Mutating an antibody Fv against a Saccharothrix DUF2795 domain-containing protein

The target, a DUF2795 domain-containing protein from Saccharothrix: MPEPTVRDHLRDCLAEVAFPASRNTLLDAAIGHGDPTAVQALREIPKRDYADLSAVFAAVSAEDPGA

The starting Fv, its heavy (HC) and light (LC) chains each numbered sequentially: VH: EVQLVQSGAEVKKPGASVKVSCKASGFKSKLPYAHWVRQRPGQGLEWIGWIDADLNYAMFDPKFQGKARITVDASISTAYLELSRLRSDDTAVYYCSRVWLKYWGQGTLVTVSS VL: AVVMTQTPLSLPVTLGQPASISCKSSQSLVFDEDFAFLNWFQQRPGQSPKRLIYLASRRDSGVPDRFSGSGSGTDFTLKISRVEAEDLGVYYCWQFQQEPHTFGQGTKLEIK

Modelled complex:
């Protein structure tokens, strides 16, 4: 799981995203919301399709294993 | 309706400090972000820096490092720009902005003169 | 820091004619081949800036369709297909691919 603050930002930005969704669809949503925390997190995850928000959270956590 | 409303014009002497406020209303999401932009008389736009208060993160253009501070009071949906050790070349209009500079405040003129 | 260079700095135009403004960055603004982190702004005399285009080519809501943005990599263009009197002002590009975020110098659009 990402840090609680990062998780809240991702949930807020991605609330209206239809899954499955590509990383670029997720990043587009975060940019549109003006959420730099979510943008930073989503830039770091692999460019692939994500089945749901939990898959996004897992990918974000994997890119920051020491935090 | 989304709005960013800034505090009124300020006149300061060299060496003083100033604190400009930017109150946000009508935004759906949380209010931990603000960008600040400077425009000196007859000059272009200069990005000062921004803050993400939820991450305790601020970043400034190097020329404003140590000159500018950006803070947020989320309880009143307000961001602040503080400028210290003012000089005459700090005379400018200061804008707050959000959402990758989509929304802009009306600007605050800060005049520094002896 | 990424240097943004606009040309021309002053652009006199005739109403009804097209106008084109160039913005060149010292480093690529493209993320992952899909996003160009470049926005365009208009500032009319005495007003706050207004965002016209985001992510190089996407028009903000309420922006007339005579405005269009294009480009990739380091070279970007803002076009006005038919200049109107209300388009008078200064146009800026701004990058947010890297911190610090940086503006171009501005292009003053002048009606002859």
């Amino acid at each position: 799981m990402p840090e609680p603050t990062v998780r809240d930002h991702l949930r807020d930005c991605l609330a209206e995203v239809a899954f499955p969704a590509s990383r670029n669809t997720l990043l587009d949503a975060a940019i549109g919301h003006g959420d730099p925390t979510a943008v930073q997190a989503l830039r770091e995850i692999p460019k692939r399709d994500y089945a749901d928000l939990s898959a996004v959270f897992a990918a974000v956590s994997a890119e920051d294993p020491g935090a | 309706e989304v709005q960013l409303v800034q505090s009124g014009a300020e006149v300061k002497k060299p060496g003083a400090s100033v604190k400009v406020s930017c109150k946000a209303s009508g935004f759906k999401s949380k209010l931990p972000y603000a960008h600040w932009v400077r425009q000196r008389p007859g000059q272009g736009l200069e990005w000062i820096g921004w803050i993400d208060a939820d991450l305790n993160y601020a970043m400034f253009d190097p020329k404003f490092q140590g000159k500018a501070r950006i803070t947020v009071d989320a309880s009143i949906s307000t961001a602040y720009l503080e400028l210290s050790r003012l000089r005459s070349d700090d005379t400018a209009v200061y804008y707050c902005s959000r959402v990758w500079l989509k929304y802009w405040g009306q600007g605050t003129l800060v005049t520094v003169s002896s | 820091a990424v240097v943004m260079t606009q040309t021309p700095l002053s652009l006199p135009v005739t109403l009804g004619q097209p106008a084109s403004i160039s913005c060149k960055s010292s480093q690529s603004l493209v993320f992952d081949e899909d996003f160009a982190f470049l926005n365009w702004f208009q500032q009319r005399p005495g007003q706050s800036p207004k965002r016209l285009i985001y992510l190089a080519s996407r028009r903000d809501s309420g922006v007339p369709d005579r405005f269009s943005g294009s480009g990739s990599g380091t070279d970007f263009t803002l076009k006005i297909s038919r200049v109107e009197a209300e388009d008078l002002g200064v146009y800026y590009c701004w990058q947010f691919q890297q911190e610090p975020h940086t503006f171009g110098q501005g292009t003053k659009l002048e009606i002859k």

All structures here are computed models, so every effect on binding is a prediction rather than a measurement.

Candidate 1. The mutation is HC aspartate 52 to lysine, replacing a side chain that hydrogen-bonds to target Thr37. The candidate is superior by the score and becomes the running best. HC Lys52 rests against target Pro36, while HC Leu55 loses touch with target Thr37. A longer, positive side chain may suit this area, which includes target Asp35, better than an acid.

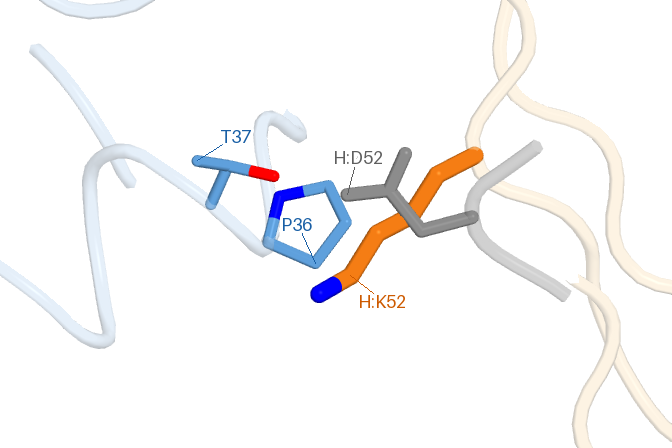
HC aspartate 52 to lysine near target Pro36 and Thr37, with the old side chain gray, the new one orange and target residues blue. Throughout, dashed lines are the polar contacts of just the one model drawn; the description keeps to bonds found in a majority of the models.

Candidate 2. HC proline 32 to arginine, leucine 55 to serine and tryptophan 100 to phenylalanine come together. Only the tryptophan has steady contacts, covering target Ile31, Gly34, Pro36 and Val39 and hydrogen-bonding to the Ile31 backbone. By the score, this is inferior to the running best. HC Arg32 bonds to target His9, HC Ser55 finds no partner, and HC Phe100 keeps the packing without the hydrogen bond. That loss may contribute, but the effects are not separated.

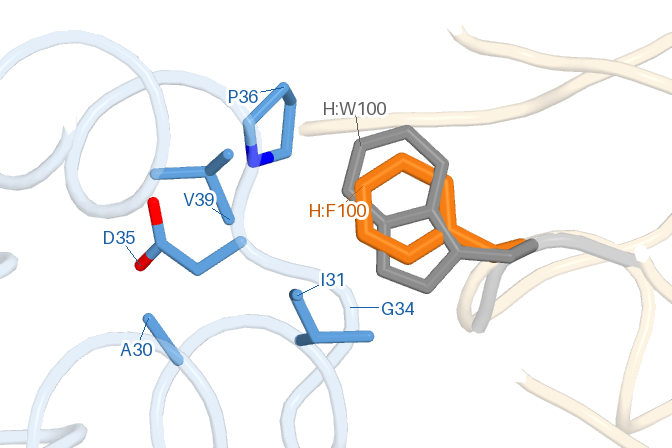
HC tryptophan 100 to phenylalanine, with target Ile31, Gly34, Pro36 and Val39.

Candidate 3. This combines HC serine 29 to lysine, HC aspartate 54 to glutamate and LC aspartate 34 to lysine. The old residues hydrogen-bond to target Asp12, His9 and Asn24 respectively, and LC Asp34 also forms a salt bridge with target Lys47. The result is far inferior by the score. HC Lys29 pairs with target Asp12, HC Glu54 still bonds to target His9, and LC Asp32 picks up a bridge to target Lys47. LC Lys34, however, merely touches target Asn24, and repulsion from target Lys47 is a plausible cost.

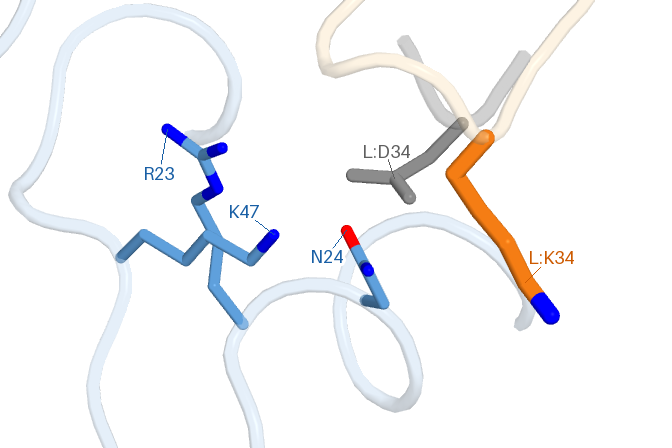
LC aspartate 34 to lysine, with target Arg23, Asn24 and Lys47.

Candidate 4. HC tryptophan 100 to phenylalanine now appears alone, removing the indole that lies across target Ile31, Gly34, Pro36 and Val39. It proves inferior by the score. Phenylalanine has no ring NH to donate to the target Ile31 backbone, and here it also misses Pro36. In this setting, those losses seem to outweigh a new backbone hydrogen bond between LC Gln97 and target Arg43.

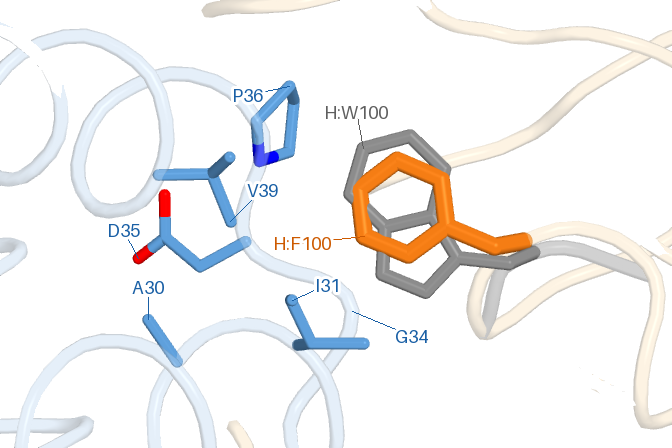
HC tryptophan 100 to phenylalanine beside target Ile31, Pro36 and Val39.

Candidate 5. LC aspartate 34 to glutamine changes the partner of target Asn24 and Lys47. This candidate is far inferior by the score. Glutamine preserves the Asn24 contacts, but the salt bridge disappears and the binder shifts on the target. Together with the earlier lysine variant, this suggests that the position needs negative charge, which a neutral hydrogen-bonding group cannot replace.

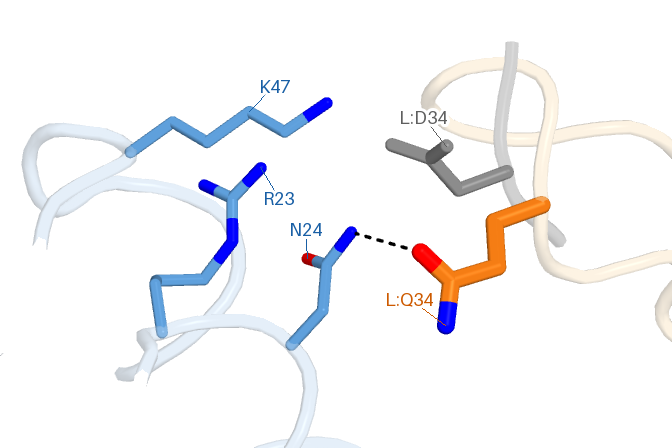
LC aspartate 34 to glutamine, with target Arg23, Asn24 and Lys47.

Candidate 6. LC glutamine 97 to phenylalanine replaces an amide that hydrogen-bonds to target Arg43. The score is essentially unchanged, and the running best stays. LC Phe97 engages the same arginine through a backbone hydrogen bond, which may explain why the amide is dispensable.

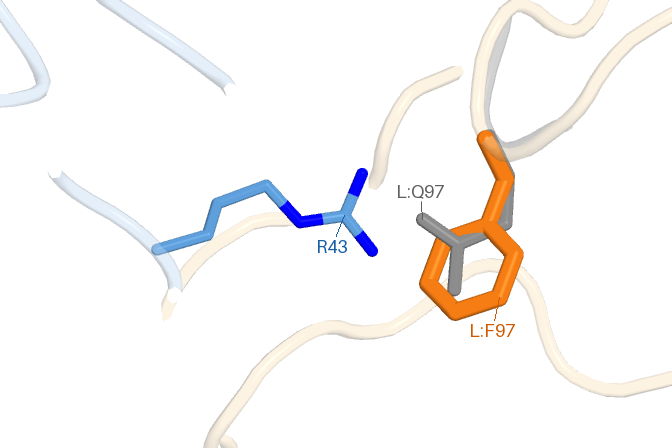
LC glutamine 97 to phenylalanine beside target Arg43.

Candidate 7. HC aspartate 54 to glutamine alters a residue that touches and hydrogen-bonds to target His9. It comes out about level with the running best and is not kept. The glutamine only grazes target Glu3 and Pro4, so the lost bond probably contributes little. Exposed hydrogen bonds often do, because water competes for them.

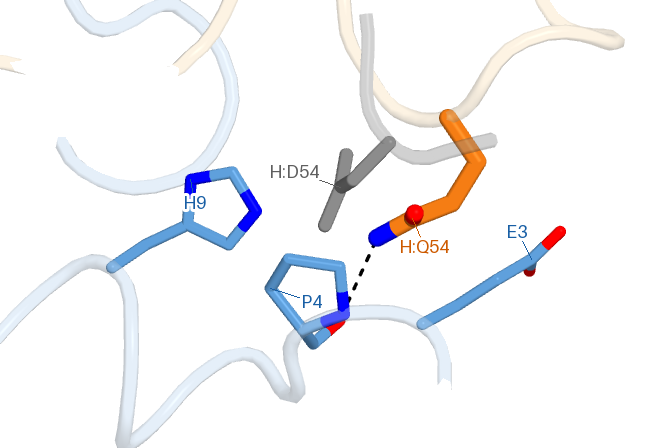
HC aspartate 54 to glutamine near target Glu3, Pro4 and His9, with the old binder overlaid on the new pose.

Candidate 8. The mutations, all in HC, are serine 29 to proline, aspartate 54 to lysine and tryptophan 100 to phenylalanine. The original residues hydrogen-bond to target Asp12, His9 and the Ile31 backbone respectively. By the score, the combination is far inferior. Those bonds all vanish: HC Pro29 simply leans on target Asp12, HC Lys54 brushes target Glu3 and Thr37, and HC Phe100 misses target Pro36. Accumulated losses may outweigh the new contacts of HC Leu31 with target Pro4 and LC Gln97 with target Arg43.

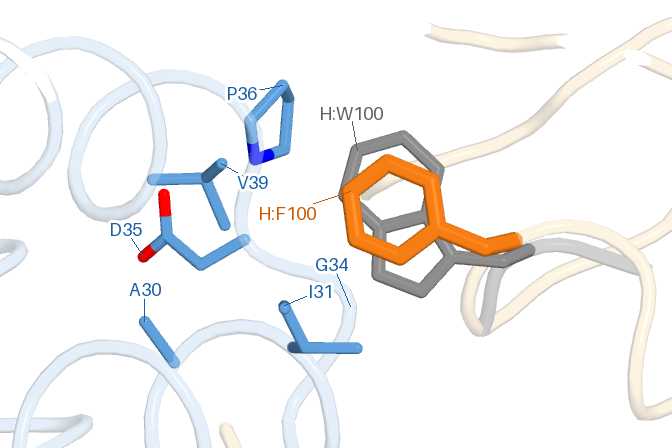
HC tryptophan 100 to phenylalanine among target Ile31, Gly34, Pro36 and Val39.

Candidate 9. HC tyrosine 57 to glutamate changes a residue with no lasting target contact. The candidate roughly ties the running best, which stands. Glutamate finds no partner either, so the position probably lies outside the interface. HC Tyr33 loses its hydrogen bond to target Asp35 at no evident cost.

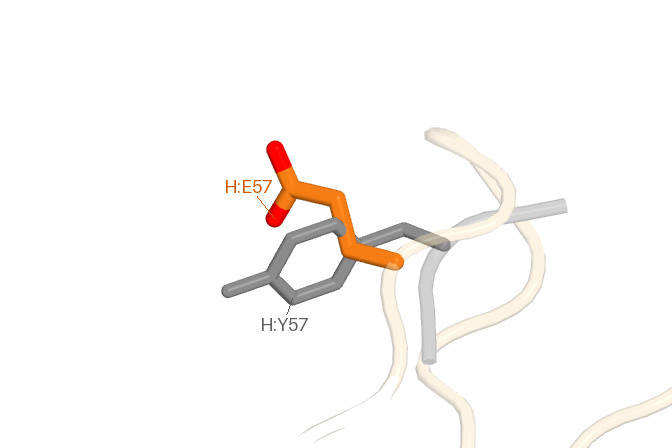
HC tyrosine 57 to glutamate, with no target residue near enough to draw.

Candidate 10. HC tryptophan 100 to phenylalanine joins LC glutamine 97 to phenylalanine and LC histidine 101 to tyrosine. The tryptophan covers the patch around target Ile31, the glutamine bonds to target Arg43, and the histidine has no steady partner. This candidate is superior by the score, and all three mutations enter the running best. HC Phe100 covers the patch plus target Asp35, LC Phe97 lies against target Arg43 with a backbone hydrogen bond, and LC Tyr101 skims target Pro36. Elsewhere, HC Lys30 gains a backbone bond to target Asp12 and HC Leu31 reaches target Pro4 and Asp8, while HC Tyr33 loses its bonds to target His9 and Asp35 and HC Lys52 leaves target Pro36. Neither phenylalanine helps alone, so the tyrosine or a joint resettling of the loops may be responsible.

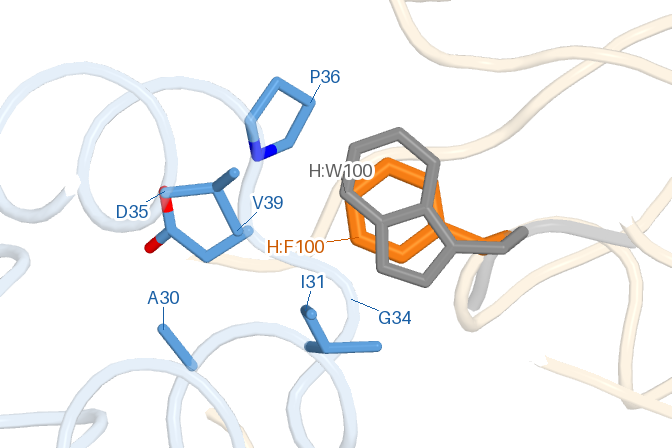
HC tryptophan 100 to phenylalanine, with target Ile31, Gly34, Asp35, Pro36 and Val39.

Candidate 11. HC lysine 52 to aspartate reverts a residue that now only brushes target His9 and Thr37. The reversion is inferior by the score. Aspartate hydrogen-bonds to both, and HC Leu55 regains target Thr37, but HC Lys30 lets go of target Asp12, and HC Leu31 of target Pro4 and Asp8. The local bonds apparently come at the expense of the neighboring loop's fit.

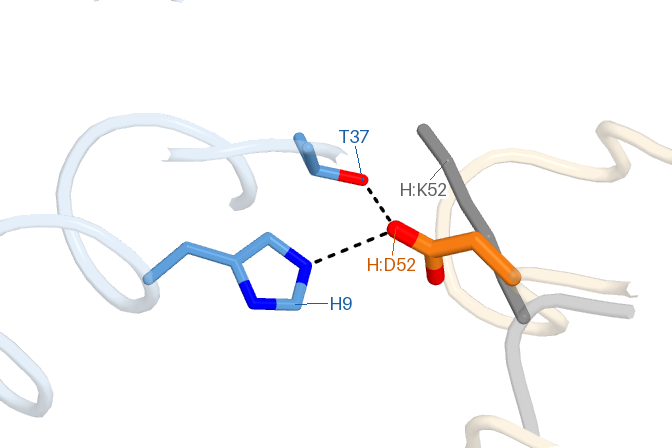
HC lysine 52 to aspartate near target His9 and Thr37, with the old binder overlaid on the new pose.

Candidate 12. HC phenylalanine 100 to tryptophan accompanies LC arginine 58 to glycine and LC phenylalanine 96 to leucine. Both phenylalanines contact target Ile31, and the arginine forms a salt bridge with target Asp28. The outcome is far inferior by the score. The binder cannot be placed reliably, so contacts offer no explanation, although glycine necessarily forfeits the salt bridge.

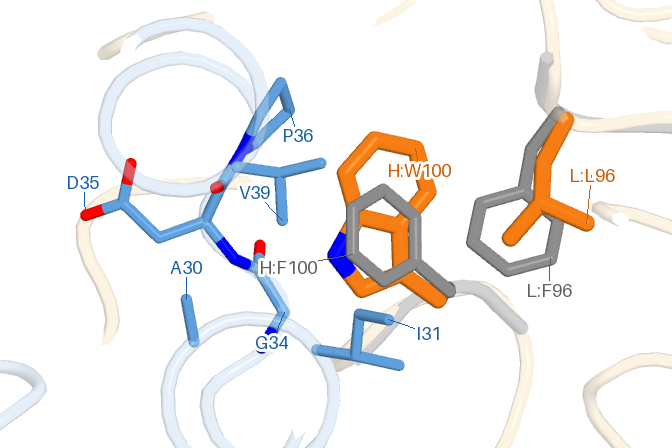
HC phenylalanine 100 to tryptophan and LC phenylalanine 96 to leucine, overlaid on the earlier design's pose near target Ile31, Pro36 and Val39.

Candidate 13. HC leucine 31 to glutamate replaces a side chain nestled against target Pro4, Asp8 and His9. By the score it is far inferior. Glutamate holds no steady contact, and HC Ser29 and Lys30 lose their bonds to target Asp12. HC Leu55 trades target Pro4 for Thr5, and LC Asp32 gains a backbone bond to target Lys47. Lost hydrophobic packing and repulsion from target Asp8 and Asp12 probably loosen the loop.

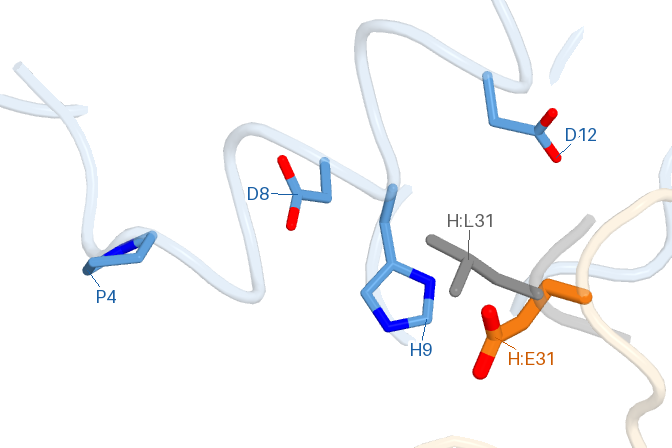
HC leucine 31 to glutamate, with target Pro4, Asp8, His9 and Asp12.

Candidate 14. HC serine 29 to glutamine, lysine 52 to serine and phenylalanine 100 to valine are combined. The old serine bonds to target Asp12, the lysine grazes target His9 and Thr37, and the phenylalanine covers the patch around target Ile31. This set is far inferior by the score, and no trustworthy arrangement of the complex emerges. Valine may be too small for the patch, but the cause remains unresolved.

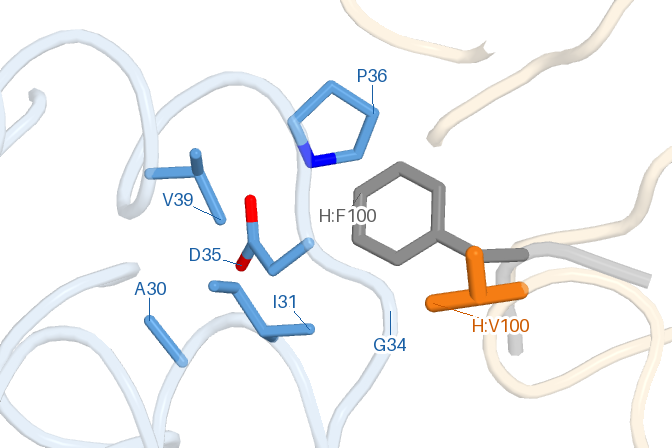
HC phenylalanine 100 to valine, with target Ile31, Gly34, Pro36 and Val39.

Candidate 15. The mutations are HC leucine 31 to arginine, HC tyrosine 33 to glutamine and LC phenylalanine 37 to glutamine. On the target, the leucine touches Pro4, Asp8 and His9; the tyrosine His9, Asp35, Pro36 and Thr37; and the phenylalanine Ile31 and Val39. The candidate is far inferior by the score. HC Arg31 forms a salt bridge with target Asp12, which HC Ser29 and Lys30 release. HC Gln33 bonds to the target backbone at His33 and Gly34, and LC Gln37 to target Arg43. These polar gains seemingly cannot repay the lost packing, though no single mutation can be blamed.

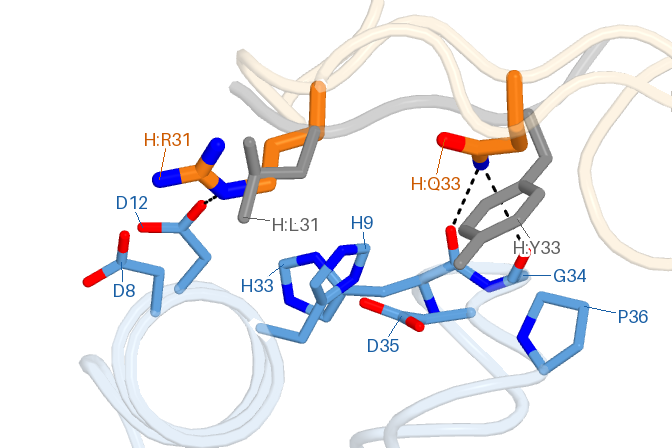
HC leucine 31 to arginine and tyrosine 33 to glutamine, with target Asp8, His9, Asp12, His33 and Gly34.

The overall best is candidate 10, far superior to the start by the score, carrying HC Lys52, HC Phe100, LC Phe97 and LC Tyr101: VH: EVQLVQSGAEVKKPGASVKVSCKASGFKSKLPYAHWVRQRPGQGLEWIGWIKADLNYAMFDPKFQGKARITVDASISTAYLELSRLRSDDTAVYYCSRVFLKYWGQGTLVTVSS VL: AVVMTQTPLSLPVTLGQPASISCKSSQSLVFDEDFAFLNWFQQRPGQSPKRLIYLASRRDSGVPDRFSGSGSGTDFTLKISRVEAEDLGVYYCWQFFQEPYTFGQGTKLEIK

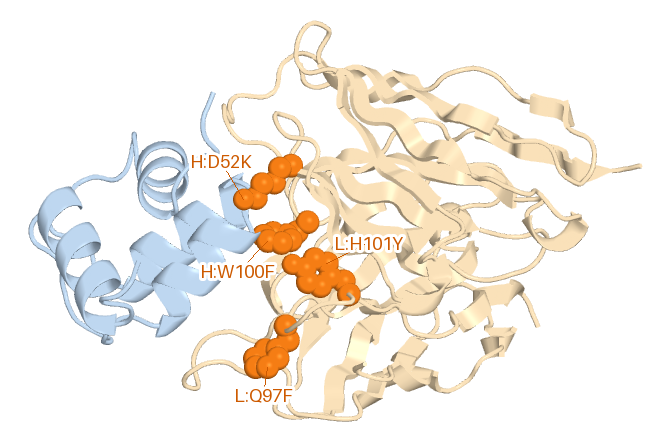
The final complex, with the target pale blue, the binder pale orange and side chains that differ from the start as orange spheres.

The predictions favor a hydrophobic, largely aromatic cover for target Leu27, Ile31, Pro36 and Val39, supplied by HC Tyr33 and Phe100 and LC Phe31, Phe35, Phe37, Leu55 and Phe96. At HC 100, phenylalanine comes out ahead only alongside LC Phe97 and Tyr101. Leucine is favored at HC 31, with its neighbors bonding to target Asp12, and lysine over aspartate at HC 52.

Around that core, the models favor complementary charges: most clearly LC Asp34 facing target Lys47, with LC Asp32 facing target Arg23 and LC Arg58 facing target Asp28 present but not tested alone. HC 54 and 57 tolerate the single changes tried. For predicted binding, avoid removing the negative charge at LC 34, placing an acid at HC 31, or trading broad packing for extra polar bonds.